# Mutating a minibinder against a transposase IS4-like domain-containing protein

The target is a transposase IS4-like domain-containing protein.

Target sequence: MNVPLRCPDYSCVSRRAKSVNVSFKTPTRGEIAHLVIDSTGLKVFGEGEWKVKKHGQERRRIWRKLHLAVDSKTHEIICADLSLNNVTDSEAFPGLIRQTHRKIRSAAADGAYDTRLCHDELRRKKISALIPPRKGAGYWPGEYADRNRAVANQRMTGSNARWKWTTDYNRRSIAETAMYRVKQLFGGSLTLRDYDGQVAEAMALVRALNKMTKAGMPESVRIA

Starting binder: GEDEEERIILAVRRFRQILRPSRDRGDGEEMSEEDKDEIFRLFVEVLRELQPDADDDLYDRLRDAFRNIKTKADVFFVLIELFQ

This is the structural model for those sequences.
């Protein structure tokens, strides 16, 4: 039989349970002052699906990435998306941030997001970009003012340290509580084997995390 | 507090163990009525921590939703709707 790799027919279990929209959305409204973008890897466990064997590409465990956007003030997860492991953080970012239509004043992410793709999306949405340029970064012609300002600072001072201080970039650490809860609840893994099931599992657990946040499980704000 | 968060984490880990598909079946594996009952009890435990003031109507809706599921993967789709 010469059928290409199976195209999912979307007769998946989600339709049998209910017409459930698995894309992530939160009912919270209002402006977001500071959003933190990050991702974490999740293993896919299962004895019948994993070929952790001595074949080339099959020697490593199957991974997924959970992409997250967190409101640093409220610790609420605003956006959540699951991807295959070969999707870069930068490639996933536009679809992630488009899950919300709330106004966002600033967004912080690590250097994996220092791409034209991410900066273009942030500029289109009028979000201030707090993304450190890579060492030795050059200027980008065009409308990349936030990035070029960070590059100028890096060149003047020899590192991103002053830029991080003047932009309060390390405020990103306020989202560590949310990221800690993500890691604890998922335990580093997904239990379902089909991708559609894995998306549903991830989105359900992220919603549970947001409920935990609203239930008054707050953490003290760190004082530097 | 931390005790409540830990109880939620442990309950979630427990029901994910029950929901793990067997080797020979994928996510479409049907649940026994015993498994459905245990998963429902675990969700009630989670909801008591997350919404201690929830009324009987919420729990009745949860029970009705679980009557309509058949497979292990269906549970997470029900949860997505419940935790909106």
């Amino acid at each position: 039989m010469n059928v290409p790799l199976r195209c999912p027919d979307y007769s998946c279990v989600s339709r049998r349970a209910k017409s459930v929209n698995v894309s992530f959305k939160t009912p919270t409204r209002g402006e977001i002052a500071h959003l933190v973008i990050d991702s974490t890897g999740l293993k896919v466990f299962g004895e019948g699906e994993w070929k952790v064997k001595k074949h080339g590409q099959e020697r490593r465990r199957i991974w997924r990435k959970l992409h997250l956007a967190v409101d640093s003030k409220t610790h609420e997860i605003i956006c959540a998306d699951l991807s295959l492991n070969n999707v870069t953080d930068s490639e996933a970012f536009p679809g992630l941030i488009r899950q919300t239509h709330r106004k966002i004043r600033s967004a912080a992410a690590d250097g994996a997001y220092d791409t034209r793709l991410c900066h273009d999306e942030l500029r289109r949405k009028k979000i201030s970009a707090l993304i450190p340029p890579r060492k030795g970064a050059g200027y980008w012609p065009g409308e990349y003012a936030d990035r070029n300002r960070a590059v100028a600072n890096q060149r003047m001072t020899g590192s991103n340290a002053r830029w991080k201080w003047t932009t309060d970039y390390n405020r990103r650490s306020i989202a560590e509580t949310a990221m800690y809860r993500v890691k604890q609840l998922f335990g580093g893994s997904l239990t379902l084997r089909d991708y559609d099931g894995q998306v549903a599992e991830a989105m359900a657990l992220v919603r549970a995390l947001n409920k935990m946040t609203k239930a008054g499980m707050p953490e003290s704000v760190r004082i530097a | 507090g931390e005790d409540e968060e830990e109880r939620i984490i442990l309950a979630v880990r427990r029901f994910r163990q029950i929901l793990r598909p067997s080797r020979d079946r994928g996510d479409g594996e049907e649940m026994s009525e015993e498994d459905k009952d245990e998963i429902f009890r675990l969700f009630v435990e989670v909801l008591r921590e997350l919404q201690p003031d929830a009324d009987d109507d919420l729990y009745d809706r949860l029970r009705d939703a679980f009557r309509n599921i058949k497979t292990k993967a269906d549970v997470f789709f029900v949860l997505i709707e419940l935790f909106q």

All structures and binding effects here are computed predictions, with no experimental measurement behind them.

1. R16K, in the binder's first helix, gives a better predicted binder. Lysine keeps the salt bridge to target E201 and the hydrogen bonds to the backbone of F186 and S189, but gives up arginine's bond to L185 and some packing. The binder resettles, bringing its I80 against target V22, so the gain may come from overall fit. This candidate becomes the current lead.

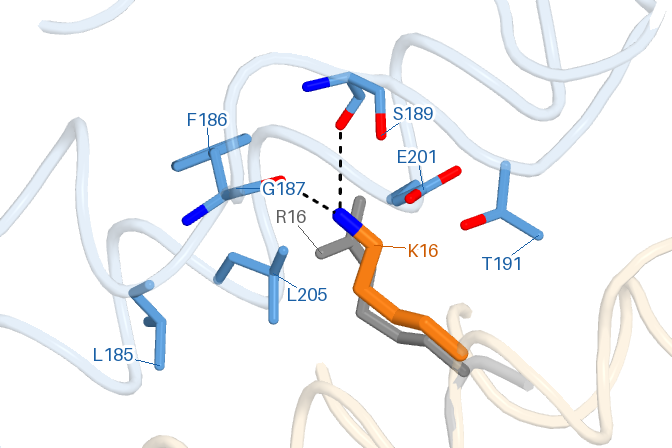
R16K near target F186, S189 and E201, with the old side chain gray, the new one orange and target residues blue. Dashes in these pictures mark polar contacts in a single prediction; the text follows the consensus of the predictions, so the two can differ.

2. P21D+A73T+F77L leaves computed binding about level. The binder's loop loses its hydrogen bonds from positions 21, 22 and 25 to target R193. In helix 4, the smaller L77 keeps only target A200, while T73 reaches target G197. Gains may offset losses, or these contacts may matter little. The current lead stays.

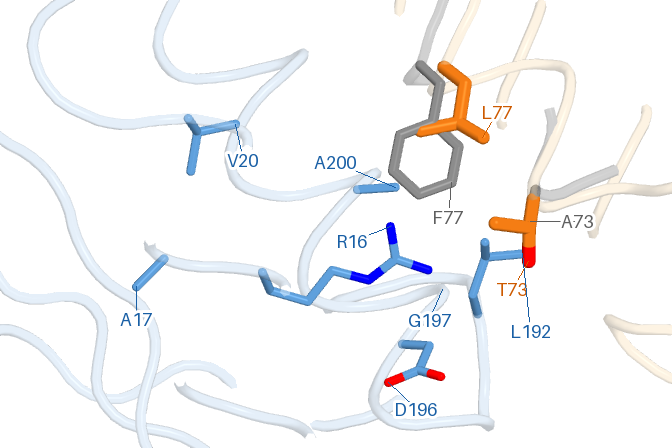
F77L and A73T, with target A17, V20, G197 and A200.

3. E5M+F83L+Q84L is expected to reduce affinity. Neutral methionine cannot keep binder E5's salt bridge to target R181. At the binder's other end, L83 loses the ring's contact with target R207, though L84 picks that residue up. Either loss could contribute, and the candidate is dropped.

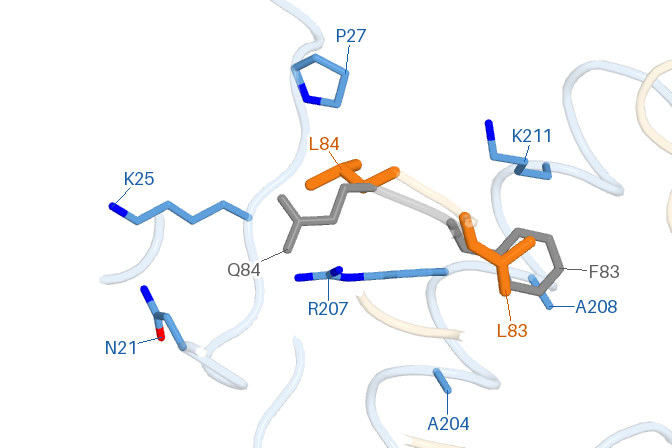
F83L and Q84L beside target R207, A208 and K211.

4. With L19A+F76L+I80E, computed binding goes down. Binder I80 sits among target V22, A200, M203, A204 and R207, and glutamate trades them all for V20. A charge probably suits this largely nonpolar patch poorly. However, L76 also loses target A204 and the peripheral binder L19 is shortened, so the cause is not isolated.

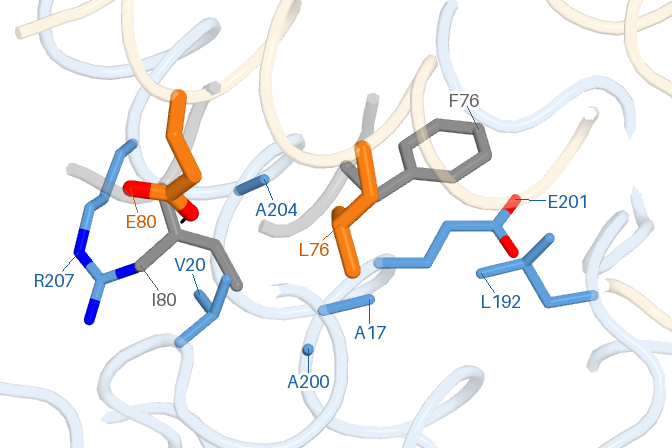
F76L and I80E among target V20, L192, A200, A204 and R207.

5. P21A alone makes little predicted difference. Alanine loses proline's contacts with target T191, L192 and R193, and binder S22 and R25 release R193 too. As the binder repositions, helix 1 gains contacts with target L185 and M217, which may compensate. The current lead keeps proline.

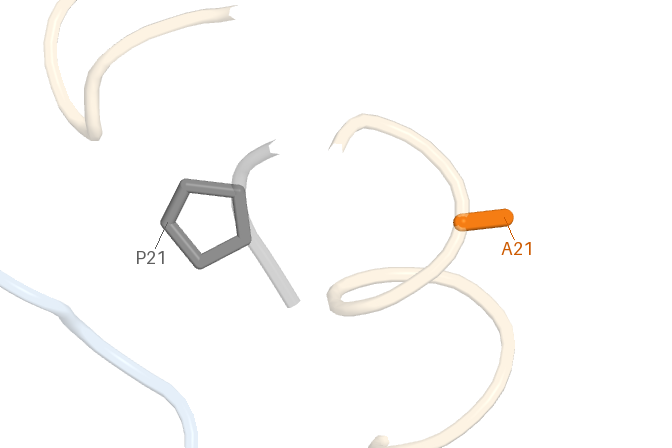
P21A, with the old binder overlaid on the new pose and no target residue near enough to draw.

6. The predicted effect of D64I is neutral. Neither side chain at this helix 3 position makes lasting contact with the target, which probably explains why replacing a charge with a hydrophobic group matters so little.

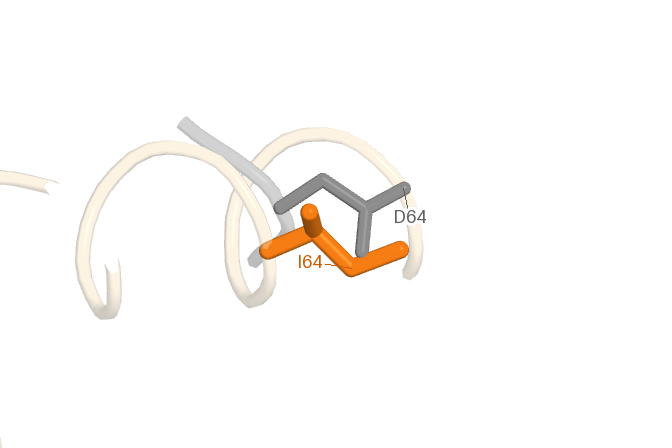
D64I, with the old binder superimposed on the new pose and no target residue within drawing range.

7. K16R+R23K+D27N is a poorer predicted binder. Arginine recovers its bond to the backbone of target L185, but the binder's loop loosens: K23 loses the salt bridge to target E47 and the bond to R193, and N27 no longer bonds to the backbone of target R193 and D194. Both the loop changes and the reversal of R16K could contribute.

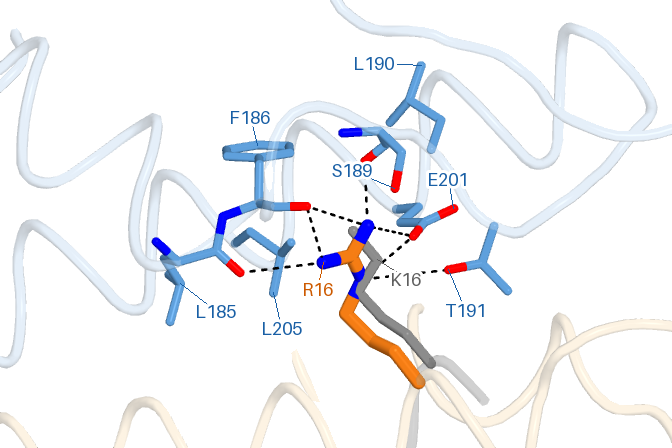
K16R with target L185, F186, T191 and E201.

8. F76H sends computed binding sharply down. In helix 4, phenylalanine lies against target L192, A200, E201 and A204. The smaller, more polar histidine leaves that site for target D196 and G197, the binder moves, and its P21 and S22 lose their bonds to target R193. This single mutation suggests that the hydrophobic ring anchors the wider interface.

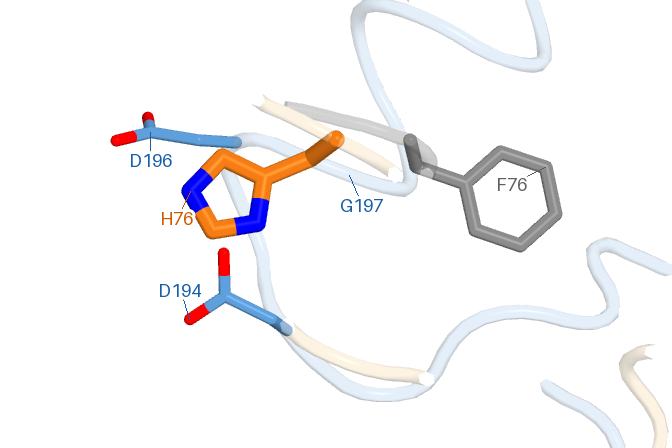
F76H near target D194, D196 and G197, with the old binder overlaid on the new pose.

9. E2G+Q51E+F77L is expected to enhance affinity. Binder positions 2 and 51 previously had no stable partner. Now G2 forms a backbone-to-backbone hydrogen bond with target P218, perhaps helped by glycine's flexibility, and E51, in a loop, forms a salt bridge with target K211. Binder E4 and E5 also settle against target M217. L77 touches only target A17, so the new contacts are the likelier source of the gain, though none is tested alone. All three mutations enter the current lead.

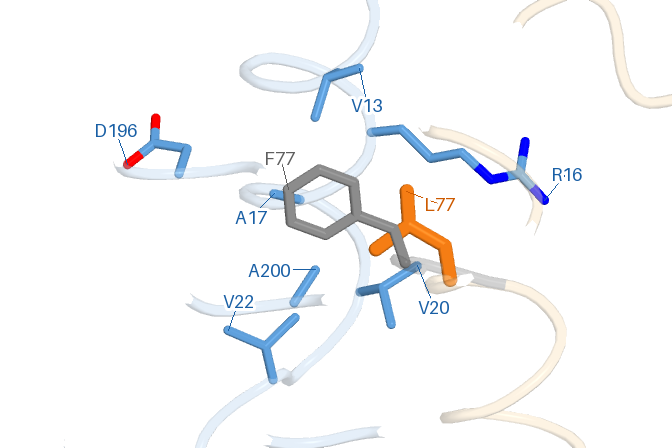
F77L with target A17, V20, V22 and A200.

10. Predicted affinity holds steady with E4D+K16R+A73T. Arginine again adds a bond to target L185 and contact with L205, T73 meets target G197, and D4 largely withdraws from target M217. Lysine's earlier advantage may therefore depend on the surrounding sequence. The current lead is unchanged.

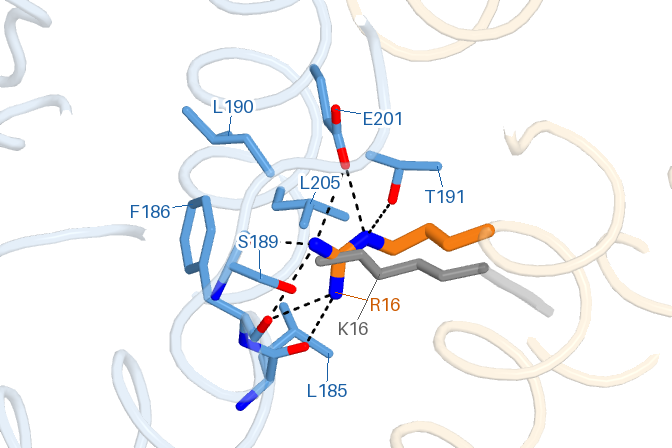
K16R beside target F186, S189, E201 and L205.

11. E5D+I9L+I80L has a negative predicted effect, although each swap is conservative. The shorter D5 still pairs with target R181 but loses M217 and P218, and binder E4 and I8 also leave M217. L9 keeps its partners, while L80 loses target V22 and gains a hydrogen bond to R207. A looser seat for helix 1 is one plausible cause.

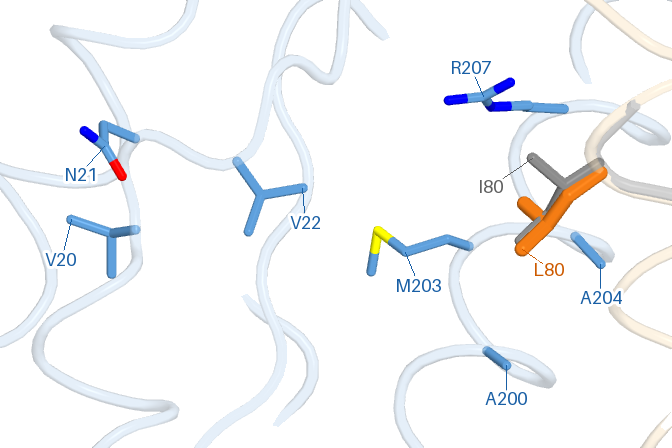
I80L among target V22, M203, A204 and R207.

12. Q84L by itself yields a poorer predicted binder. The binder's terminal residue only grazes the target in either form, so its own contacts do not explain the result. The cost may be indirect, since binder I80 loses touch with target R207.

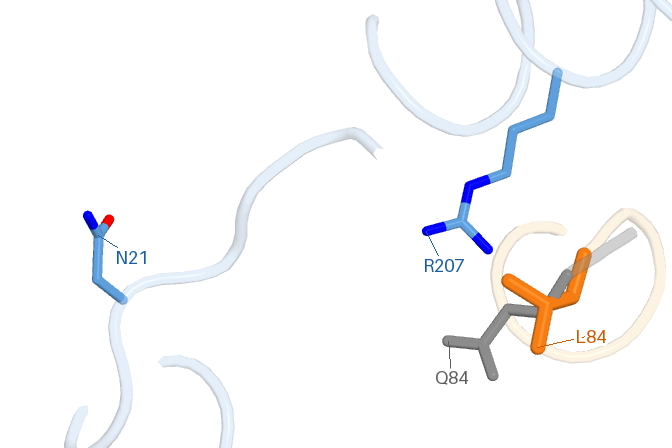
Q84L near target N21 and R207.

13. R20K+F76R+F83W is expected to reduce affinity greatly. R76 abandons phenylalanine's site for target G197 and a salt bridge with D194. The bulkier W83 loses target A208 and K211, K20 slips from target T191, and helix 1 sheds contacts with target M217 and P218. The result echoes F76H, although all three mutations may share responsibility.

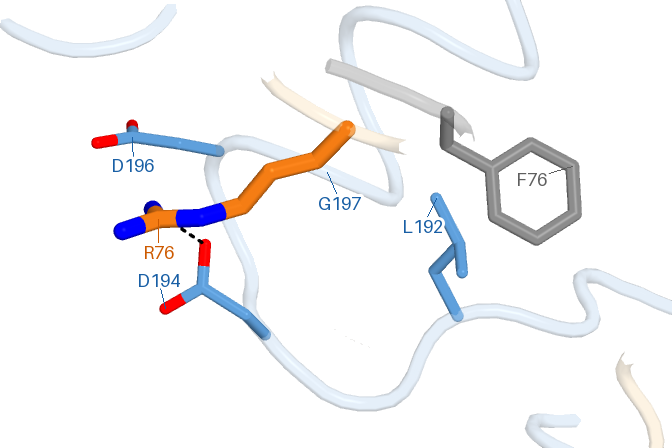
F76R with target L192, D194 and G197, the old binder superimposed on the new pose.

14. With A73T alone, computed binding hardly moves. Alanine only brushes target L192, whereas the larger threonine rests against target G197. That extra contact apparently adds little, and the mutation is not kept.

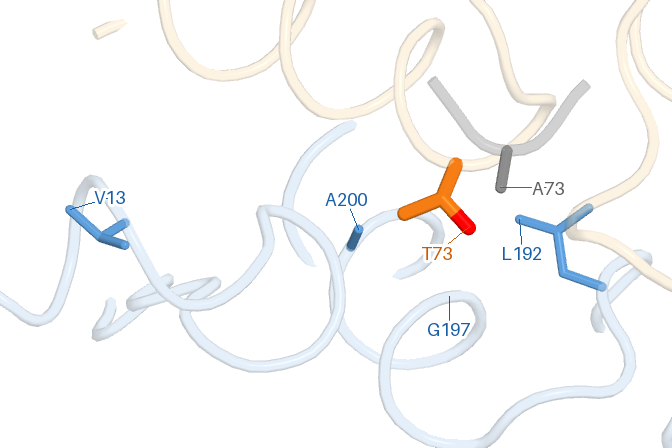
A73T beside target L192, G197 and A200.

15. E4D is a comparable predicted binder. The shorter acid still touches target M217, and binder L50 now does too. Position 4 seems to accept either length, and the current lead retains glutamate.

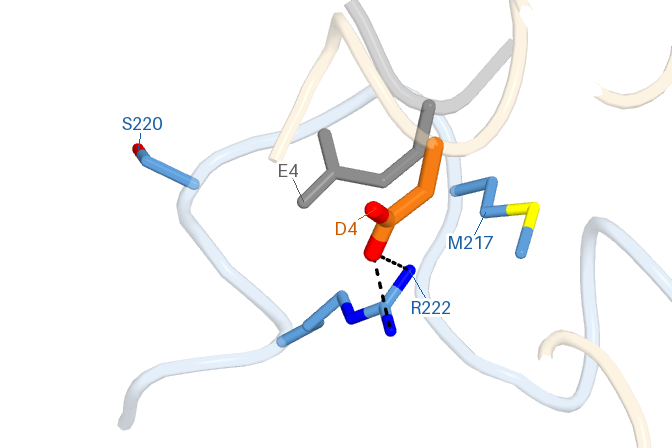
E4D near target M217, S220 and R222.

16. R23H leaves expected affinity essentially unchanged. In the current lead, this loop residue bonds to target R193 through its backbone. Histidine preserves that bond, which probably explains the tolerance, but it is not carried forward.

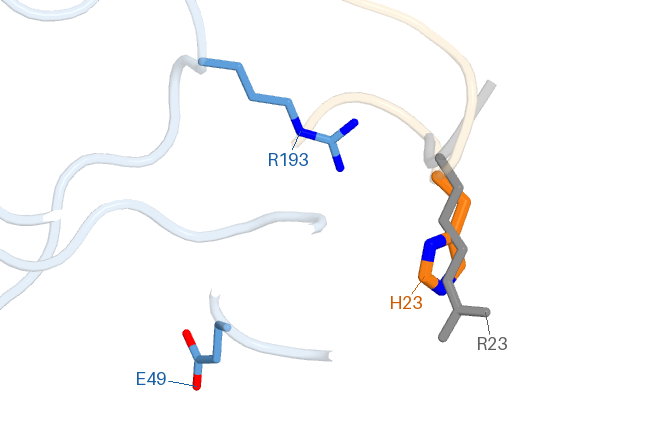
R23H with target E49 and R193.

The best design overall is candidate 9, carrying E2G+R16K+Q51E+F77L, and it is a far better predicted binder than the starting sequence.

Final binder: GGDEEERIILAVRRFKQILRPSRDRGDGEEMSEEDKDEIFRLFVEVLRELEPDADDDLYDRLRDAFRNIKTKADVFLVLIELFQ

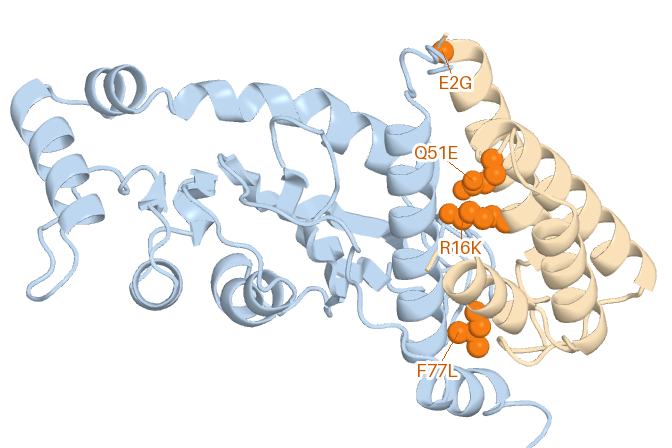
The final complex, with the target pale blue, the binder pale orange and side chains that differ from the start as orange spheres.

The predictions favor a hydrophobic face on binder helix 4. The clearest case is phenylalanine at 76, against target L192, A200 and A204. Binder I80 and F83 extend that face toward target M203, R207 and A208, although the evidence for them comes from combined mutations.

Around this face, the favored design matches charges: binder E5 with target R181, K16 with target E201, and E51 with target K211. Lysine at 16 does at least as well as arginine. In helix 1, nonpolar I8, I9 and V12 cover target L185, M212 and M217, while G2 bonds to target P218. The binder's loop holds target R193 largely through backbone bonds and tolerates some change at 21 and 23, as do binder positions 4, 64 and 73.

The predictions argue most strongly against polar or charged replacements for binder F76, and they also disfavor leucine at 84. More tentatively, they favor keeping charge away from position 80 and preserving both the length and the charge of E5.